Scientist: The target is Protein OPI10 homolog, with this sequence: MFACLVAGRLVQGEPQQVDATHFIFNLDNAADINHVIIFLTGATAFPEGTGAAVHFGQPSPSSLTWHNLGYISNEKPSVIFKISGLKNIQSTSNNFFMHAQQSNSQLPSTSAHIGIAVEPLAELKQQTPAANTQASNVESFVQFTQKMLENFYNYASSFSITQAQMTPQPGVQYLPTDVLTKWYENFQRKLSQNPNFWKK

The starting minibinder is: SEYERLLMEFKEAFKAVLEDLESISAFERLFNISKEFRDHIYKYPRDSSAPTIALFLSSLVLLVRHIIEELKANQ

The two are predicted to dock like this:
């Protein structure tokens, strides 16, 4: 249902479900993260009249400190949230767990998280997000996208030279049916070996 | 097959974008084929990798949408 995307990282699509309406993504090395995209994958819609509040949980001495970033809905299913301005600000409100069955103390206080809470739209529209959490800057996502597209195109094109012998009709190009899967595995390996290869 | 047609169109849409990184129409082409290909993979999974690839295509669809919105805003 939910996914979390950071430029230069693979998309996360399997959040920890902490109860029926609360979901958590772990953010490793959050000091290196300025923006996140939270989105509905398109496989499942919100129930009518509902959406999800999005929160950023940052480390603090005793437990995570949560900031409201805003919300997503069926009408606005993907939002870029800025978190870089929040990493050293202590929230005066810890509302992510206010209605949850689990407490804030059950999560590691030494790592950062994205918290998603499914709520009625009327309540979401009355919430006040932390200042400057709605970003218009997409440059890192553009750069990552361009590098990823180039990498895939070059990978896939390497098969075109040998396809003439495998094609039943002359002049018709085709690709191995597993090329996208194989490329994605290769791309994962490249990111693991050099997390910054996409930056120039 | 329909899968092979979609895969080839997906690859060619990348070429169109790489030829002009400011072309709204090239990015719209990529958006549409990525969405169609994702929906096909959801409906007709070929193996155990299908959920992973469908999730990747979902992320690409919205990345491309954000790029299109930025390009339109700069017109």
């Amino acid at each position: 249902m939910f996914a979390c995307l950071v430029a230069g990282r693979l998309v996360q699509g399997e959040p920890q479900q902490v109860d029926a309406t609360h979901f958590i993504f772990n953010l490793d090395n959050a000091a290196d993260i300025n923006h996140v995209i939270i989105f509905l994958t398109g496989a499942t819609a919100f129930p009518e009249g509902t959406g999800a509040a999005v929160h950023f949980g940052q480390p603090s001495p005793s437990s995570l400190t949560w900031h409201n970033l805003g919300y997503i809905s069926n009408e606005k299913p993907s939002v870029i949230f800025k978190i870089s301005g929040l990493k050293n600000i202590q929230s005066t409100s810890n509302n992510f767990f206010m209605h949850a069955q689990q407490s804030n103390s059950q999560l590691p206080s030494t790592s950062a998280h994205i918290g998603i809470a499914v709520e009625p739209l009327a309540e979401l529209k009355q919430q006040t997000p932390a200042a400057n959490t709605q970003a218009s800057n997409v440059e890192s996502f553009v750069q990552f996208t361009q590098k990823m597209l180039e990498n895939f195109y070059n990978y896939a094109s390497s098969f075109s030279i040998t396809q003439a012998q495998m094609t039943p009709q002359p002049g018709v190009q085709y690709l191995p049916t597993d090329v996208l899967t194989k490329w994605y595995e290769n791309f994962q390996r490249k990111l693991s070996q050099n997390p910054n290869f996409w930056k120039k | 097959s329909e899968y092979e047609r979609l895969l080839m169109e997906f690859k060619e849409a990348f070429k169109a974008v790489l030829e002009d990184l400011e072309s709204i129409s090239a990015f719209e082409r990529l958006f549409n084929i990525s969405k169609e290909f994702r929906d096909h993979i959801y409906k007709y999974p070929r193996d155990s990798s299908a959920p992973t690839i469908a999730l990747f295509l979902s992320s690409l669809v919205l990345l491309v949408r954000h790029i299109i919105e930025e390009l339109k805003a700069n017109q």

Colleague: All structures and binding effects here are computed, not measured.

Scientist: What happens with T52->Y? This threonine on the binder's third helix rests against target Y184.

Colleague: Predicted affinity falls, so the starting design remains the baseline. The tyrosine only grazes Y184. Binder Y42 and S58 gain contacts while L21 and E70 lose theirs, suggesting that the larger ring shifts the fit without packing well itself.

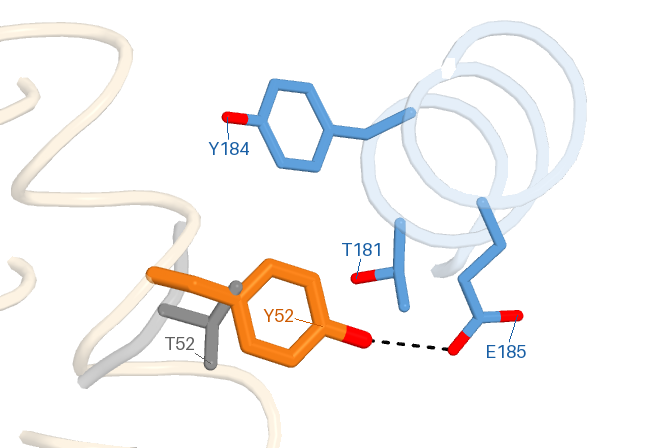
T52->Y beside target T181, Y184 and E185, with the old side chain gray, the new one orange and target residues blue. Dashes in these pictures mark polar contacts in a single prediction; some don't hold up in repeat predictions, and the text doesn't count them.

Scientist: And F27->Y, on the second helix? That phenylalanine has no consistent contact with the target.

Colleague: The predicted effect is positive, and this mutant becomes the baseline. Y27 forms a hydrogen bond to target Q146. The added hydroxyl probably explains the gain, giving an otherwise identical ring a way to engage the glutamine's amide.

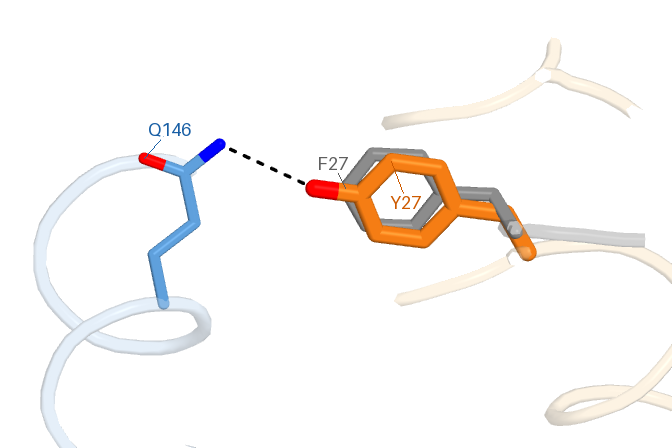
F27->Y with target Q146.

Scientist: On the first helix, F14 lies against target L149, F152 and Y153. What does F14->V do?

Colleague: It is predicted to be advantageous, and joins Y27 in the baseline. Valine keeps the same partners. Binder Y42, S58 and L60 pick up target A43, T41 and L149, respectively, although binder Y3 lets go of T177 and F10 of L180. Less bulk may let the helices settle better against the target.

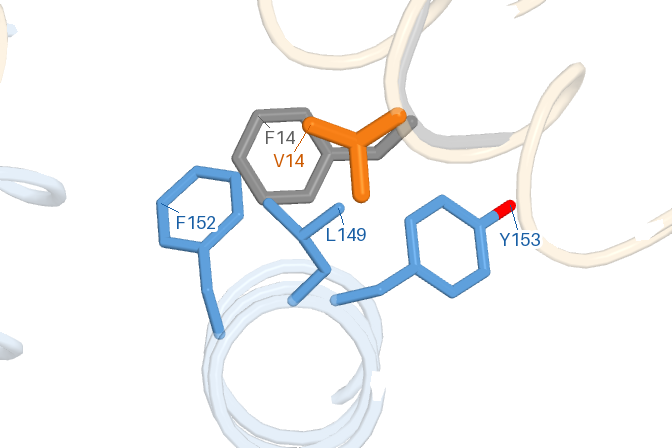
F14->V among target L149, F152 and Y153.

Scientist: With valine on that same patch, how does V14->L compare?

Colleague: Predicted affinity hardly moves, so V14 stays. Leucine reaches the same target residues, with contacts both gained and lost elsewhere. The site seems to accept either aliphatic side chain more readily than the bulkier phenylalanine.

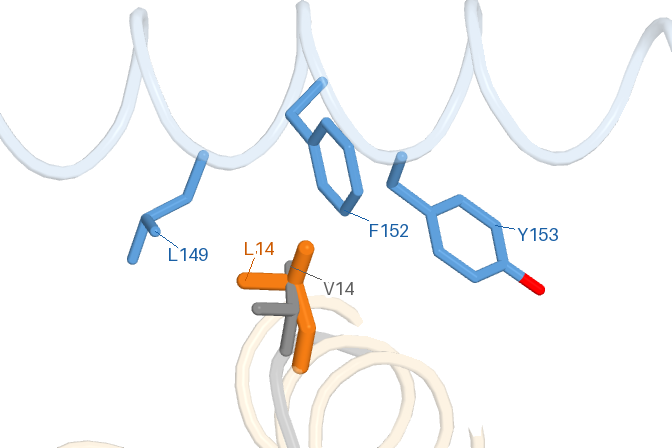
V14->L among target L149, F152 and Y153.

Scientist: A turn along that helix, V17 just brushes target L149. What about V17->Y?

Colleague: The predicted effect is neutral, and the baseline is unchanged. Tyrosine packs against target Q146 and L149, but binder Y27 loses its hydrogen bond and V14 and L18 lose some packing. The gains and losses may cancel.

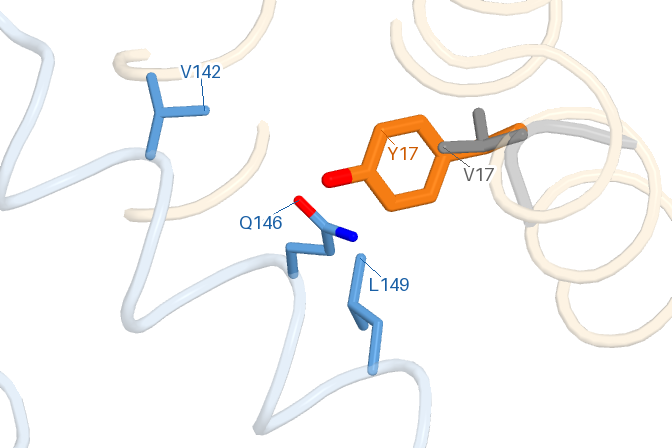
V17->Y near target V142, Q146 and L149.

Scientist: In the third helix, E70 touches target N137 and sits near the like charge of target E139. How does E70->Y fare?

Colleague: It is predicted to be tolerated, with no gain, so E70 remains. Tyrosine removes the charge, keeps N137 and adds target V142. Binder K11 loses its hydrogen bond to target S160, however, and binder H66 switches its bond from target S78 to the V138 backbone, perhaps offsetting any benefit.

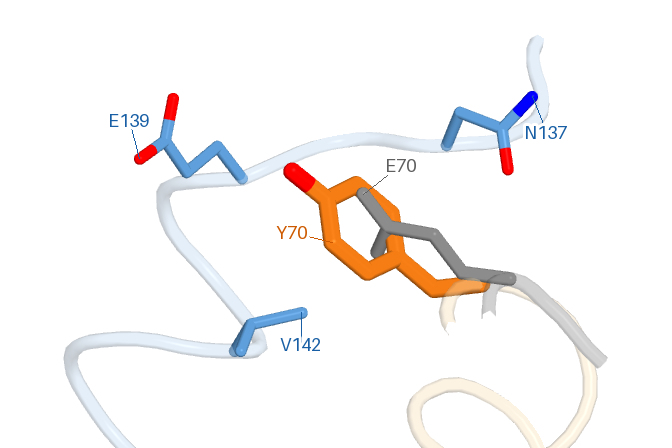
E70->Y near target N137, E139 and V142.

Scientist: Back on the first helix, K11 lies along target Y153, A156 and L175 and hydrogen-bonds to S160. What follows from K11->R?

Colleague: Predicted affinity stays level, and lysine is retained. Arginine trades target A156 for F152 and adds a hydrogen bond to Q173. Both side chains offer a long stem and a positive tip, so they probably do much the same job.

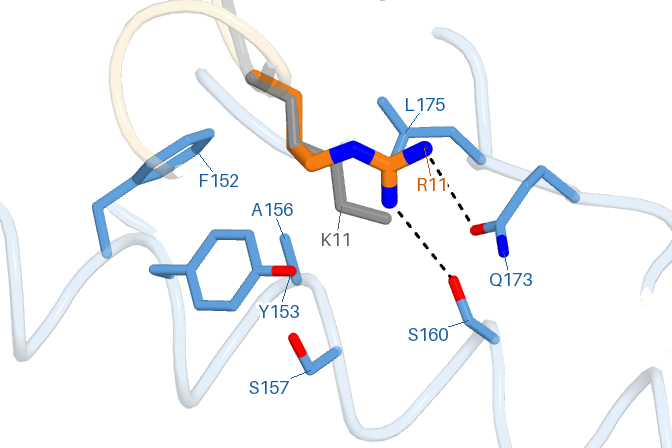
K11->R with target F152, Y153, A156, S160, Q173 and L175.

Scientist: What of S59->A, where the third helix meets target V11?

Colleague: There is no appreciable predicted effect, and the baseline keeps serine. Alanine still touches V11, which suggests that the hydroxyl contributes little here.

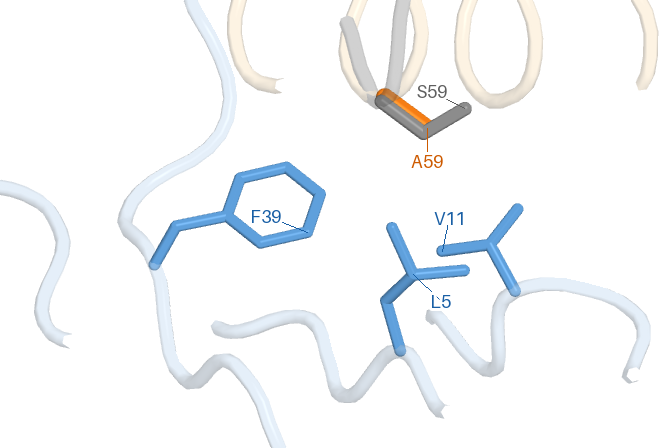
S59->A near target L5, V11 and F39.

Scientist: Binder T52 still rests on target Y184. What does T52->Y do now that Y27 and V14 are present?

Colleague: Here it is predicted to be tolerated, though it is not adopted. The ring merely skims target E14 and Y184. Tyrosine finds little to hold in either background, and the contacts don't explain why only the earlier mutant suffers.

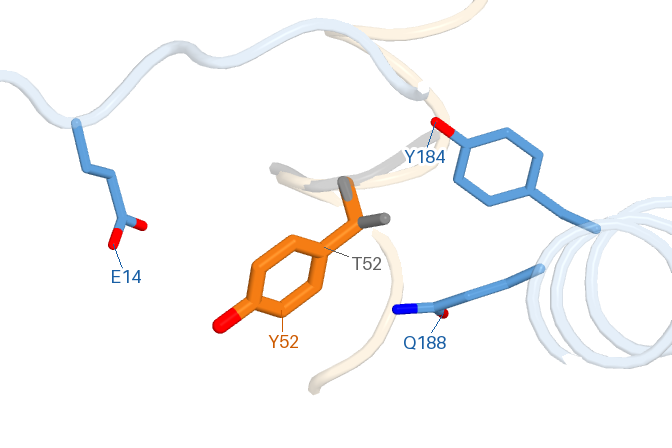
T52->Y near target E14, Y184 and Q188.

Scientist: On the second helix, L30 packs against target L149. What is the result of L30->K?

Colleague: Predicted affinity falls sharply, so leucine stays. The mutant cannot be placed reliably on the target, leaving no new contacts to interpret. Plausibly, burying a charge beside L149 is costly, or lysine disturbs the packing of the binder's own helices.

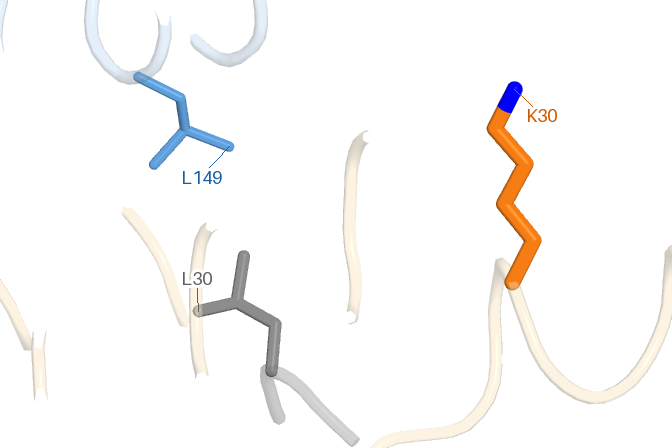
L30->K near target L149, with the mutant overlaid on the baseline's pose.

Scientist: How about I67->L? That third-helix isoleucine sits on target V142 and T145.

Colleague: The predicted effect is negligible, and I67 is kept. Leucine meets the same residues, so this spot appears indifferent to where a hydrophobic side chain of that size branches.

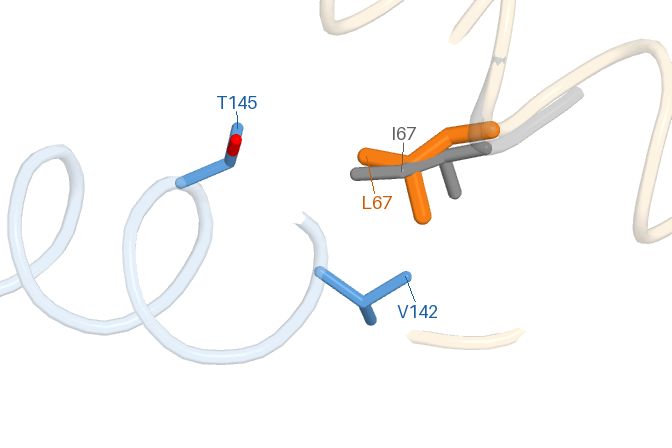
I67->L beside target V142 and T145.

Scientist: Nearby, binder R65 makes only glancing contact with target P77 and S78. And R65->Y?

Colleague: Predicted affinity is about the same, leaving the baseline as it is. Tyrosine finds no lasting partner, though some packing changes elsewhere. This position probably lies at the margin of the interface.

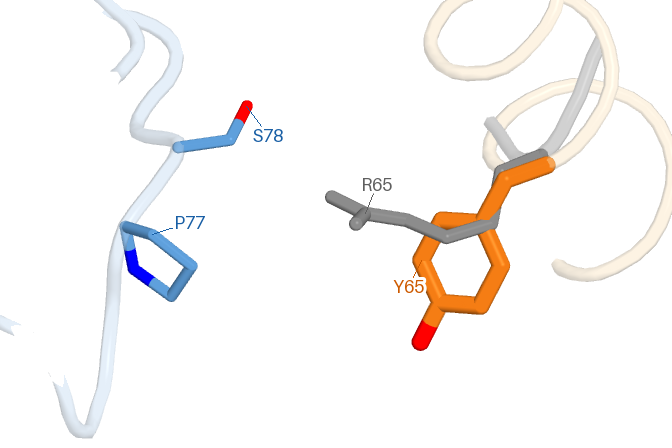
R65->Y near target P77 and S78.

Scientist: L60, also on the third helix, touches target L149. What comes of L60->Y?

Colleague: That mutation is predicted to be damaging and is left out. Tyrosine keeps L149, hydrogen-bonds to its backbone and reaches target M148, while binder E70 loses target N137. The added contacts don't account for the decline, but a large ring with a polar tip may fit poorly in this hydrophobic region.

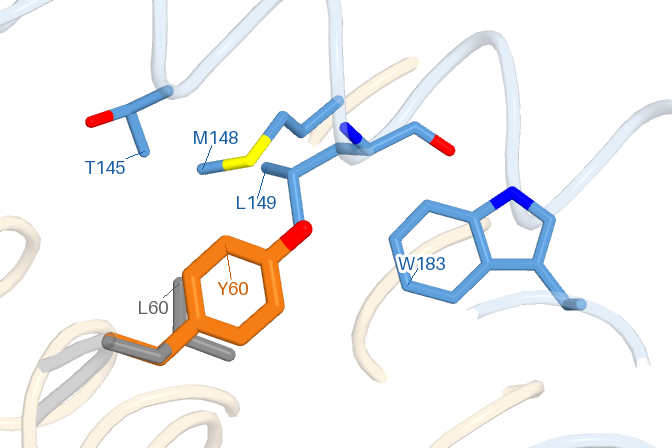
L60->Y among target T145, M148, L149 and W183.

Scientist: On the same helix, L62 leans on I37 and F39 in a target strand. How does L62->A do?

Colleague: Predicted affinity rises, and A62 enters the baseline alongside V14 and Y27. Alanine touches only F39. Among other rearrangements, binder R38 meets target T41 as binder S58 loses its hydrogen bond there, and binder Y3 and E4 gain packing and a hydrogen bond, respectively, at target T177. A small side chain may allow the whole binder to seat better.

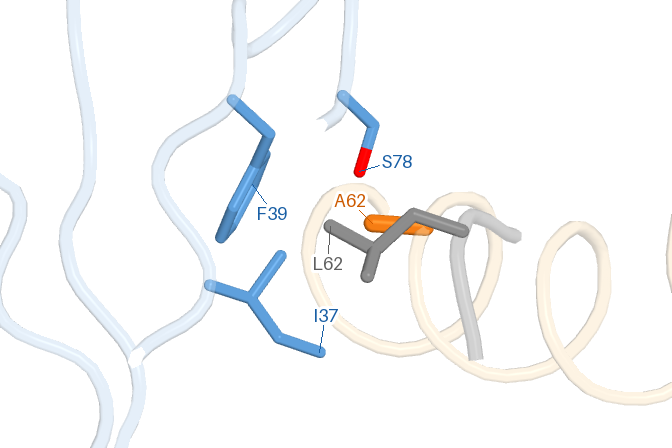
L62->A near target I37, F39 and S78.

Scientist: A turn further on, H66 contacts target I37, S78, V79 and I80, with a hydrogen bond to S78. What about H66->K?

Colleague: It is predicted to be tolerated without benefit, so histidine stays. Lysine packs against S78 and I80 and bonds to the S78 backbone, which apparently compensates for its narrower footprint.

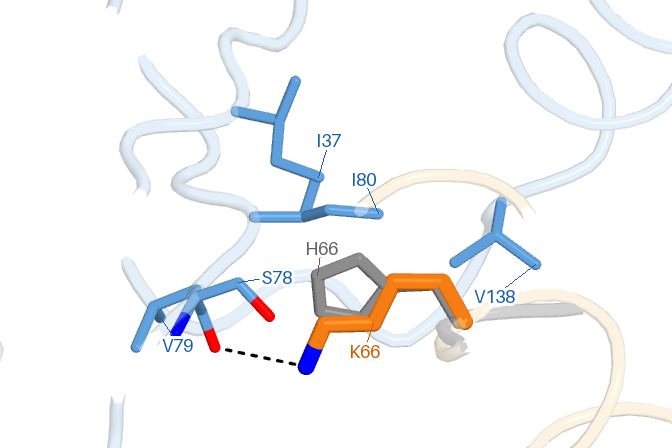
H66->K with target I37, S78, V79, I80 and V138.

Scientist: Which design ranks best overall?

Colleague: The one carrying F14->V + F27->Y + L62->A, whose predicted binding is far better than the starting design's, with a confidently modelled interface. Its sequence is: SEYERLLMEFKEAVKAVLEDLESISAYERLFNISKEFRDHIYKYPRDSSAPTIALFLSSLVALVRHIIEELKANQ

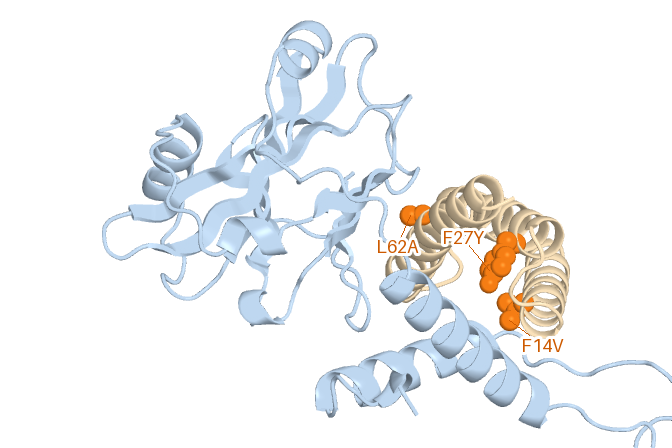
The whole complex, with the target pale blue, the binder pale orange and the mutated side chains V14, Y27 and A62 as orange spheres.

Scientist: So what does this target want from a binder?

Colleague: The predictions favor a hydrophobic face with carefully sized side chains. Binder V14, L18, L30 and L60 gather around target L149, with F10 against F152. Binder L7 covers target L175 and V179, I53 and F56 cover L180 and Y184, and L63 and I67 reach F141 and V142. Position 14 does better with valine or leucine than phenylalanine, and position 62 with alanine than leucine.

Around that face, they favor tyrosine at 27 for a hydrogen bond to target Q146. They accept lysine or arginine at 11, and histidine or lysine at 66 beside target S78. They argue most strongly against lysine at 30, and also against tyrosine at 60. Tyrosine at 52 is neutral at best, and at 17, 65 or 70 it brings no predicted gain, even where it adds contacts.